How does a small protein grip a surface where exposed hydrophobic side chains lie among charged residues and open stretches of backbone? Covering the oily patches means meeting their polar neighbours too. That is the problem posed by this site on a cupin from Actinomycetes, approached here with a 94-residue minibinder. All structures are computed, and every statement about binding rests on a prediction for the interface, with nothing measured.

Target sequence: MTTTAPVFRSATDDVVGNERASMHLLFDASDTAGALSSLEVRLDAGVDGAAPHFHRQSSEMFYVIEGGLRLMAGDEIVTVEAGAAVSIPRLMPHAFGAVPDAAARVLIVLTPGVERFEYFRLLSRIQAGEATFEELAAAQEPYDNHFVDAPAWWSDRQSSRG

Starting binder: GYRLEYEREEDRERGRVRIRLRLSNERGESVEVEFFLEDGKVVEIRIRASSERFKRRLARLLRNPNSVRVFVQLARIIDLYRDAFVPALRRILE

This is the structural model for those sequences.
């Protein structure tokens, strides 16, 4: 049985994180019958977003709404300006953060969707000191988020901050 | 209360990184971990603490490689996760 009804989200519902880095959780996989999931990320200038990782199940699109995003896509590290987009295929390592001198707002869409909003809520609780690193370690496999080592990314972030 | 100290040093020519975290309280109790990375991999972990009991508790937590990976990854983005390291290490002192 498949629903065809639209799902609406307001601009203020389901925002998690803190004043330096936040996520507006738009659609989880169950909202779209697995077709996609989506969120908006906001980062203050120079603030890191996601550490290097990959997904086994989903491709991921980044569309920069405002400011500038530094992004690792496989072996490439690029700056993505407002209005530009990057597509990340399954299994490709990626990471991102705001450029050093500007905040970033970025729309992220993943296809197919994986039910992952509870993972993002866990990250927010960890940021607030309300959950444990053991919980995050246990969440990697079920939520299809696989941290990897990426020394070039960290070197780039350190150099960019100057 | 608790006080968290964080240091990171990089030697780019040799591909080496050192990350240090130390938590201490007003009673003089403390626990410290240093991670040494070569070419992106953890090659050494050093643990110091104000007592052998705290040292063993931290060593037990870090015995799981997945826990080490999470700890190191989040320590590299300390700007977002500084407040998370207090409860992670406070459990060792309690």
């Amino acid at each position: 049985m498949t629903t065809t009804a639209p799902v609406f989200r307001s601009a203020t519902d389901d925002v998690v994180g803190n004043e330096r880095a936040s996520m507006h959780l738009l659609f989880d996989a169950s909202d779209t019958a697995g077709a996609l999931s989506s969120l908006e990320v906001r980062l203050d200038a120079g603030v890191d977003g996601a550490a290097p990782h990959f997904h086994r199940q989903s491709s991921e699109m980044f569309y920069v709404i405002e400011g500038g995003l530094r992004l690792m896509a496989g072996d490439e590290i690029v700056t993505v300006e407002a209005g530009a987009a990057v597509s990340i295929p399954r299994l490709m390592p990626h990471a991102f953060g705001a450029v050093p001198d500007a905040a970033a707002r970025v729309l992220i869409v993943l296809t197919p969707g994986v039910e992952r909003f509870e993972y993002f809520r866990l990250l927010s609780r960890i940021q607030a000191g309300e959950a444990t690193f053991e919980e995050l370690a246990a969440a990697q496999e079920p939520y299809d988020n696989h941290f990897v080592d990426a020394p070039a990314w960290w070197s780039d972030r350190q150099s960019s901050r100057g | 209360g608790y006080r968290l100290e964080y240091e990171r040093e990089e030697d780019r020519e040799r591909g080496r990184v050192r990350i240090r975290l130390r938590l201490s309280n007003e009673r003089g109790e403390s626990v410290e971990v240093e991670f040494f990375l070569e070419d992106g991999k953890v090659v050494e972990i050093r643990i110091r603490a104000s007592s052998e009991r705290f040292k063993r508790r931290l060593a037990r937590l870090l015995r799981n490689p997945n826990s080490v990976r999470v700890f190191v990854q989040l320590a590299r983005i300390i700007d977002l996760y500084r407040d998370a390291f207090v409860p992670a290490l406070r459990r060792i002192l309690e």

Each step alters the current lead, the best design so far, and is compared with it. Replacements are always in the binder.

We begin with R76->Y in helix 2, where arginine rests against the target's W154. The replacement is predicted to improve binding greatly and gives the new lead. Tyrosine keeps the same partner, probably offering the indole a broader, more rigid surface.

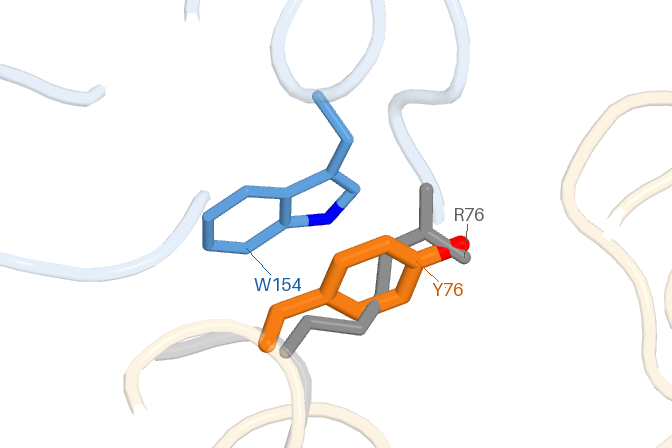
R76->Y beside target W154, with the old side chain gray, the new one orange and target residues blue. These views use one predicted model apiece and draw its polar contacts as dashes; the text counts only contacts that most of the models share.

The next step pairs L74->H in helix 2 with A84->D in helix 3. The leucine touches target F133 and L136, the alanine target I126 and F133. Together they are predicted to impair binding severely, and both are dropped. No reliable bound arrangement emerges. Burying polar groups against hydrophobic ones is a likely cost, though the step cannot apportion blame.

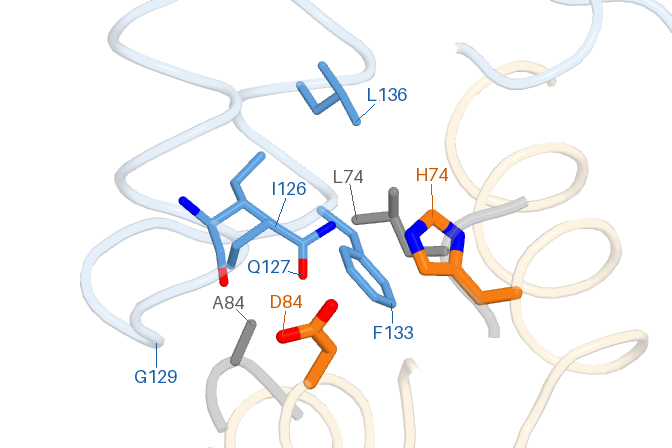
L74->H and A84->D near target I126, F133 and L136.

L80->D replaces a helix 3 leucine lying against target A21 and V47. This is predicted to impair binding sharply, so leucine stays. Aspartate forms a salt bridge with target R20 but also sits near target D48. Repulsion and lost nonpolar contact plausibly outweigh the new ion pair.

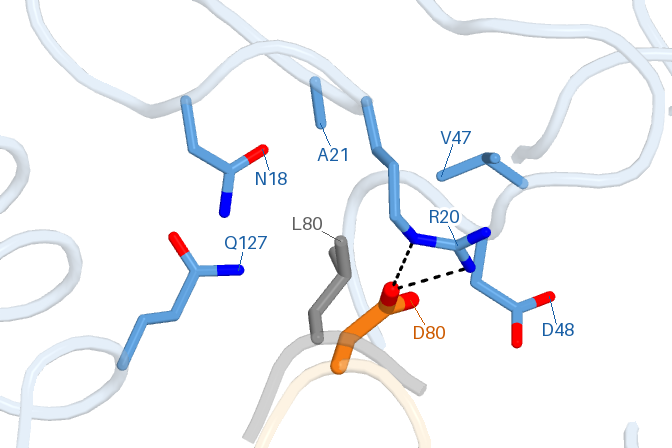
L80->D among target R20, A21, V47 and D48.

With Y76->V, the ring lying on target W154 gives way to a small branched group. Valine is predicted to impair binding greatly, and tyrosine is retained. The binder can no longer be placed with confidence. Hydrophobicity alone seems insufficient here; reach and a flat face probably matter.

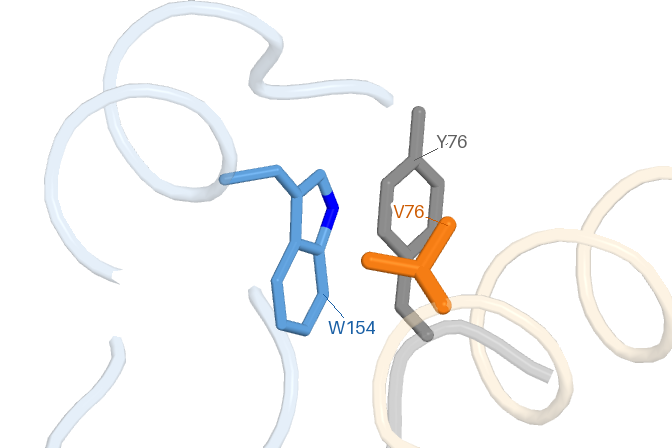
Y76->V beside target W154.

A84->V enlarges the alanine that meets target I126 and F133. The two extra methyl groups are predicted to impair binding heavily and are not kept. Valine touches target I126 and T132, while binder L74 and F85 lose target F133, which now meets binder L61 and S67. The bulk appears to shift the surrounding interface.

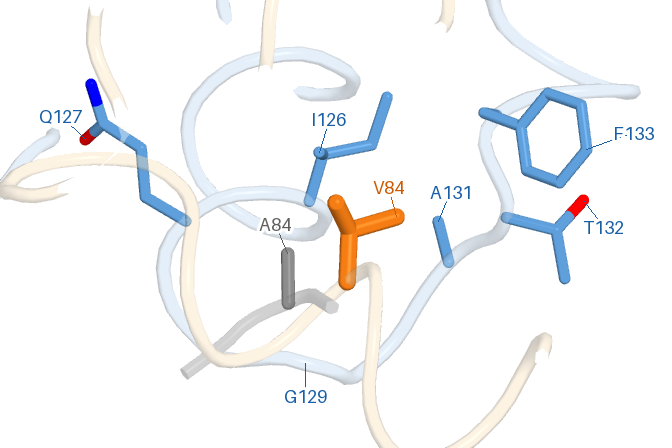
A84->V near target I126, T132 and F133.

R8->Y in strand 1 comes with N66->L in helix 2. The arginine hydrogen-bonds to target Q158 near the like charge of target R161, and the asparagine grazes target A137. The pair is predicted to improve binding, and both join the current lead. Tyrosine now lies against Q158 and leucine against A137. Relief of repulsion, added packing or both could be responsible.

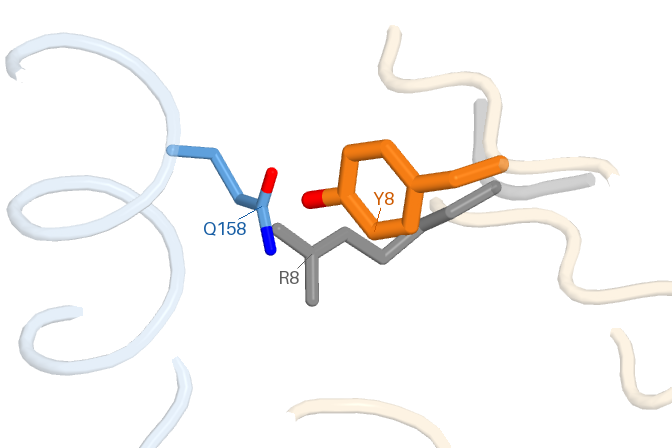
R8->Y beside target Q158.

In helix 3, P87->A changes a proline in contact with target G129. Alanine is predicted to improve binding substantially and is carried forward. It touches the same glycine, so the contacts do not explain the gain. Restoring a backbone NH may let the helix form more regularly.

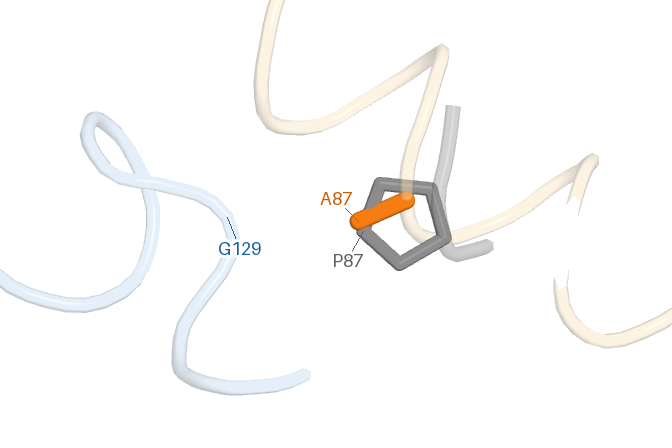
P87->A beside target G129.

L74->F puts a ring where leucine now touches only target F133. Predicted binding hardly moves, and the current lead stands. Phenylalanine reaches target L123, F133, L136 and F147, but binder Q73 loses F147 and binder A88 loses F133. Contacts gained at one position may be paid for at others.

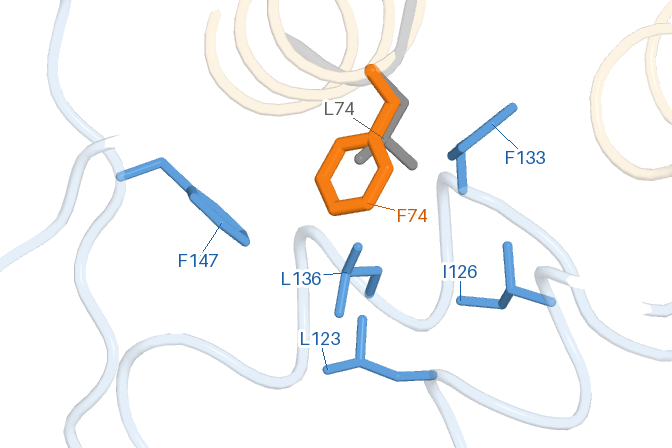
L74->F among target L123, F133, L136 and F147.

E10->D shortens a strand 1 glutamate that hydrogen-bonds to target S155. Binding is predicted to stay about the same, so glutamate remains. Aspartate only brushes the serine, suggesting that the hydrogen bond is worth little.

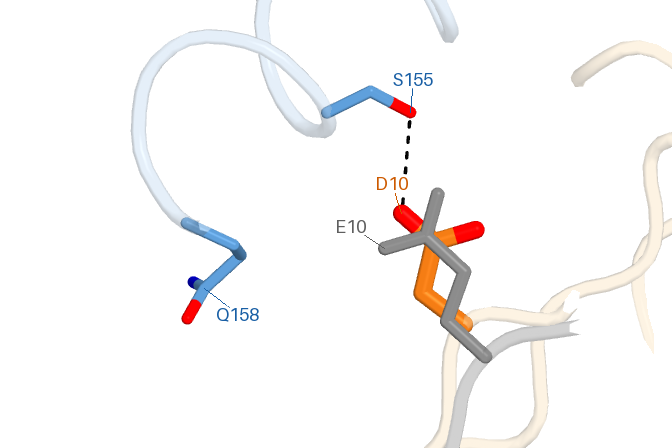
E10->D near target S155 and Q158.

Back in helix 2, S67->V replaces a serine in faint contact with target E134 and A137. This step is predicted to improve binding and becomes the current lead. Valine settles against E134, presumably along its methylene groups: even a charged residue offers some nonpolar surface.

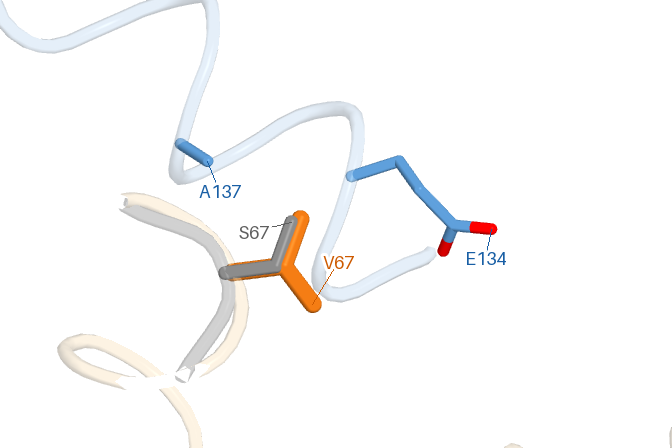
S67->V near target E134 and A137.

F85->Y adds a hydroxyl to a helix 3 ring resting on target F133. The prediction is essentially unchanged binding, and phenylalanine is kept. Tyrosine preserves the contact, which may be all this position needs. Elsewhere, binder D83 reaches target A128 while binder Q73 loses some partners.

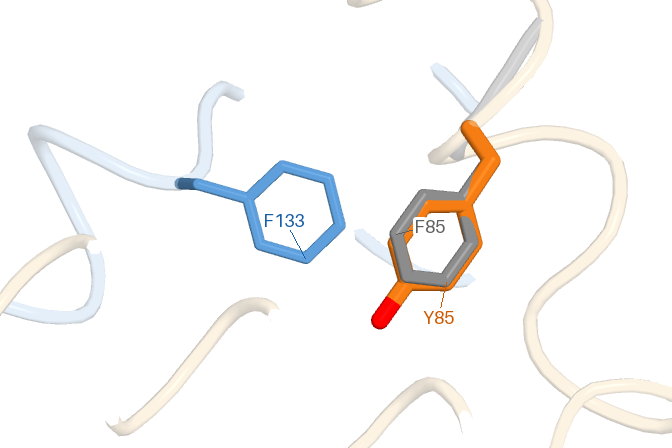
F85->Y beside target F133.

E10->L removes the charge from the glutamate bonded to target S155. No appreciable change in binding is predicted, and the replacement is set aside. Leucine merely skims target S155 and Q158, apparently finding little to cover.

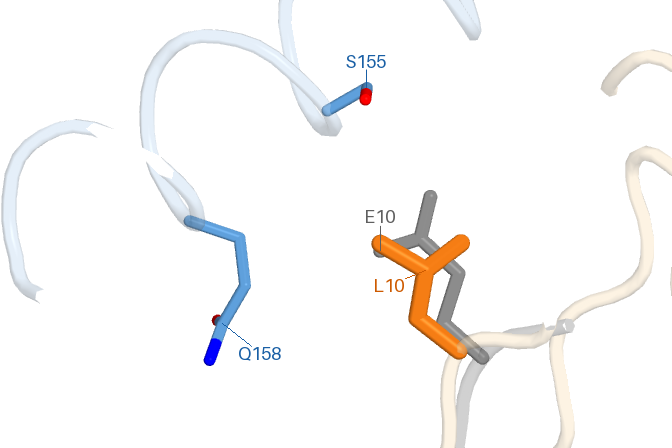
E10->L near target S155 and Q158.

E10->K reverses the charge of that same partner of target S155. Predicted binding holds level, leaving the current lead in place. Lysine also hydrogen-bonds to the serine, whose hydroxyl can donate or accept. Charge seems unimportant at this position.

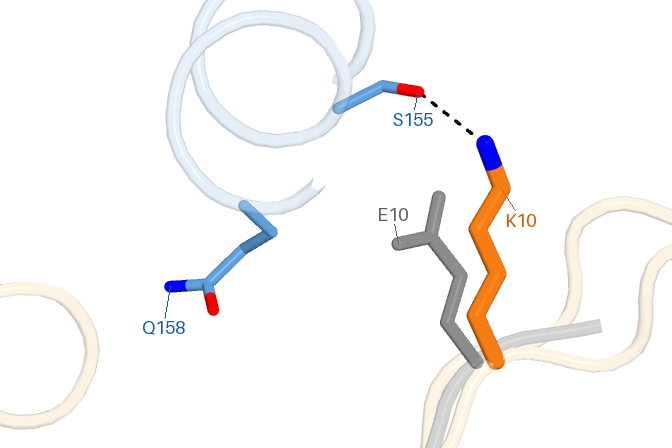
E10->K near target S155 and Q158.

V70->I extends a helix 2 valine surrounded by target F133, L136, A137 and F147. It is predicted neither to improve nor to impair binding, so valine stays. Isoleucine touches the same residues, suggesting that the patch tolerates another carbon but is already adequately covered.

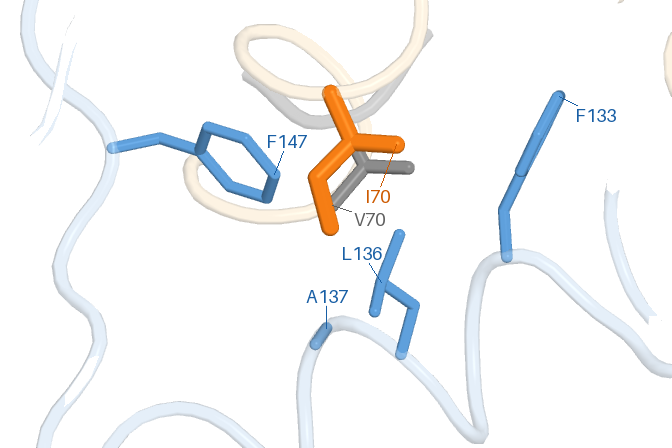
V70->I among target F133, L136, A137 and F147.

L80->R brings a positive charge to the position where leucine meets target A21 and V47. Binding is predicted to be much as before, and leucine is retained. Arginine keeps both contacts and hydrogen-bonds to target Q127 and the backbone of target D48 and G49, while binder Y81 loses its bond to Q127. Its long aliphatic stem can probably stand in for leucine as aspartate cannot.

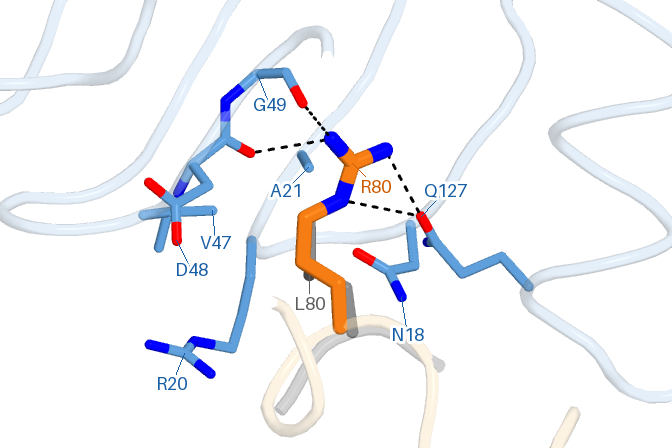
L80->R among target A21, V47, D48, G49 and Q127.

A84->M and R91->H both fall in helix 3. The alanine sits against target I126 and F133; the arginine lightly contacts target G129, A131 and T132. The combination is predicted to impair binding strongly and is discarded. Methionine touches target I126, T132 and F133, and histidine finds no lasting partner. Crowding at position 84 would agree with the valine result, but the histidine may contribute.

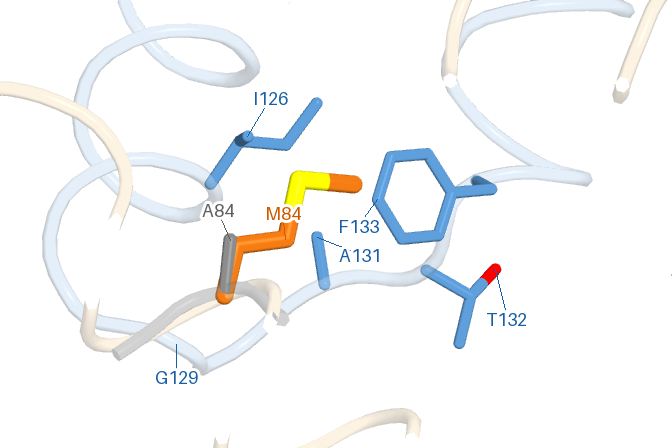
A84->M near target I126, T132 and F133.

Q73->L in helix 2 is combined with V86->I in helix 3. The glutamine touches target A51 and F147 and hydrogen-bonds to target W154 and the backbone of target P52 and V148; the valine has no consistent target contact. The pair leaves predicted binding about level, and neither is adopted. Leucine lies against F147 and W154, while isoleucine stays unengaged. Nonpolar contact may compensate for the lost hydrogen bonds.

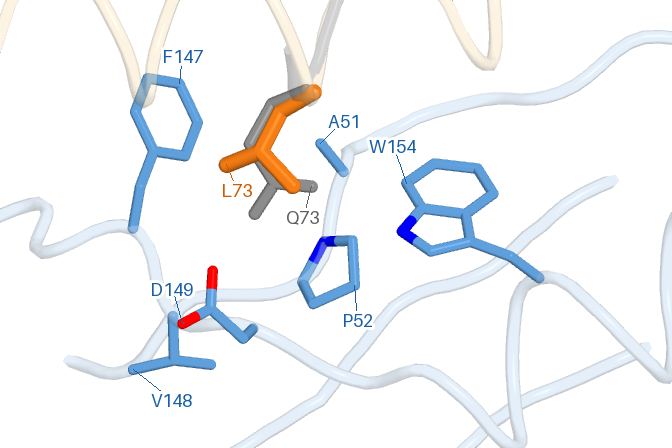
Q73->L among target A51, P52, F147, V148 and W154.

Q73->N shortens that glutamine, with its bonds to target P52, V148 and W154, by one methylene. Little difference in binding is predicted, so glutamine remains. Asparagine keeps the contact with target A51 and the backbone bond to V148, which suggests that the full network is dispensable.

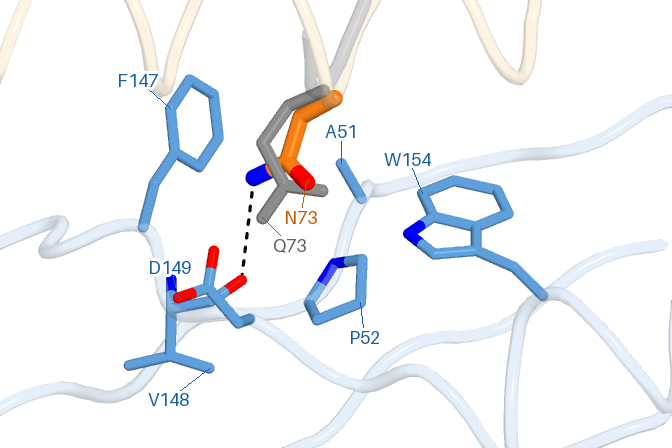
Q73->N among target A51, P52, F147, V148 and W154.

The best design overall carries R8->Y, N66->L, S67->V, R76->Y and P87->A. It is predicted to bind far better than the starting binder, and its interface is modelled with confidence.

Final binder: GYRLEYEYEEDRERGRVRIRLRLSNERGESVEVEFFLEDGKVVEIRIRASSERFKRRLARLLRNPLVVRVFVQLAYIIDLYRDAFVAALRRILE

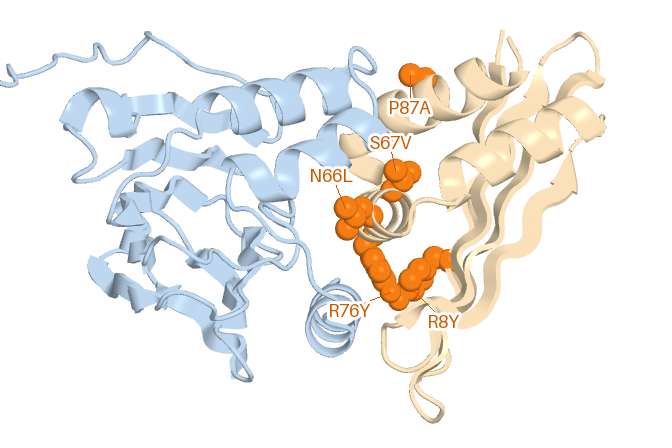
The final complex, with the target pale blue, the binder pale orange and side chains that differ from the start as orange spheres.

What does this target want from a binder? The predictions favor a hydrophobic cluster around target F133, built from binder V70, F71, L74, A84, F85 and A88, together with an aromatic ring at binder position 76 against target W154. In helix 3 they favor alanine at 84, alanine over proline at 87, and a side chain at 80 with enough nonpolar length to cover target A21 and V47. They also favor binder V67 against target E134, and binder Y8 and L66, assessed only as a pair. Binder positions 10 and 73 accept varied chemistry, while modest enlargement at 70, 74 or 85 brings no predicted gain.

The predictions argue against added bulk at binder position 84, a small branched residue at 76, a short acid at 80 beside target D48, and polar groups placed together at 74 and 84 within the hydrophobic cluster.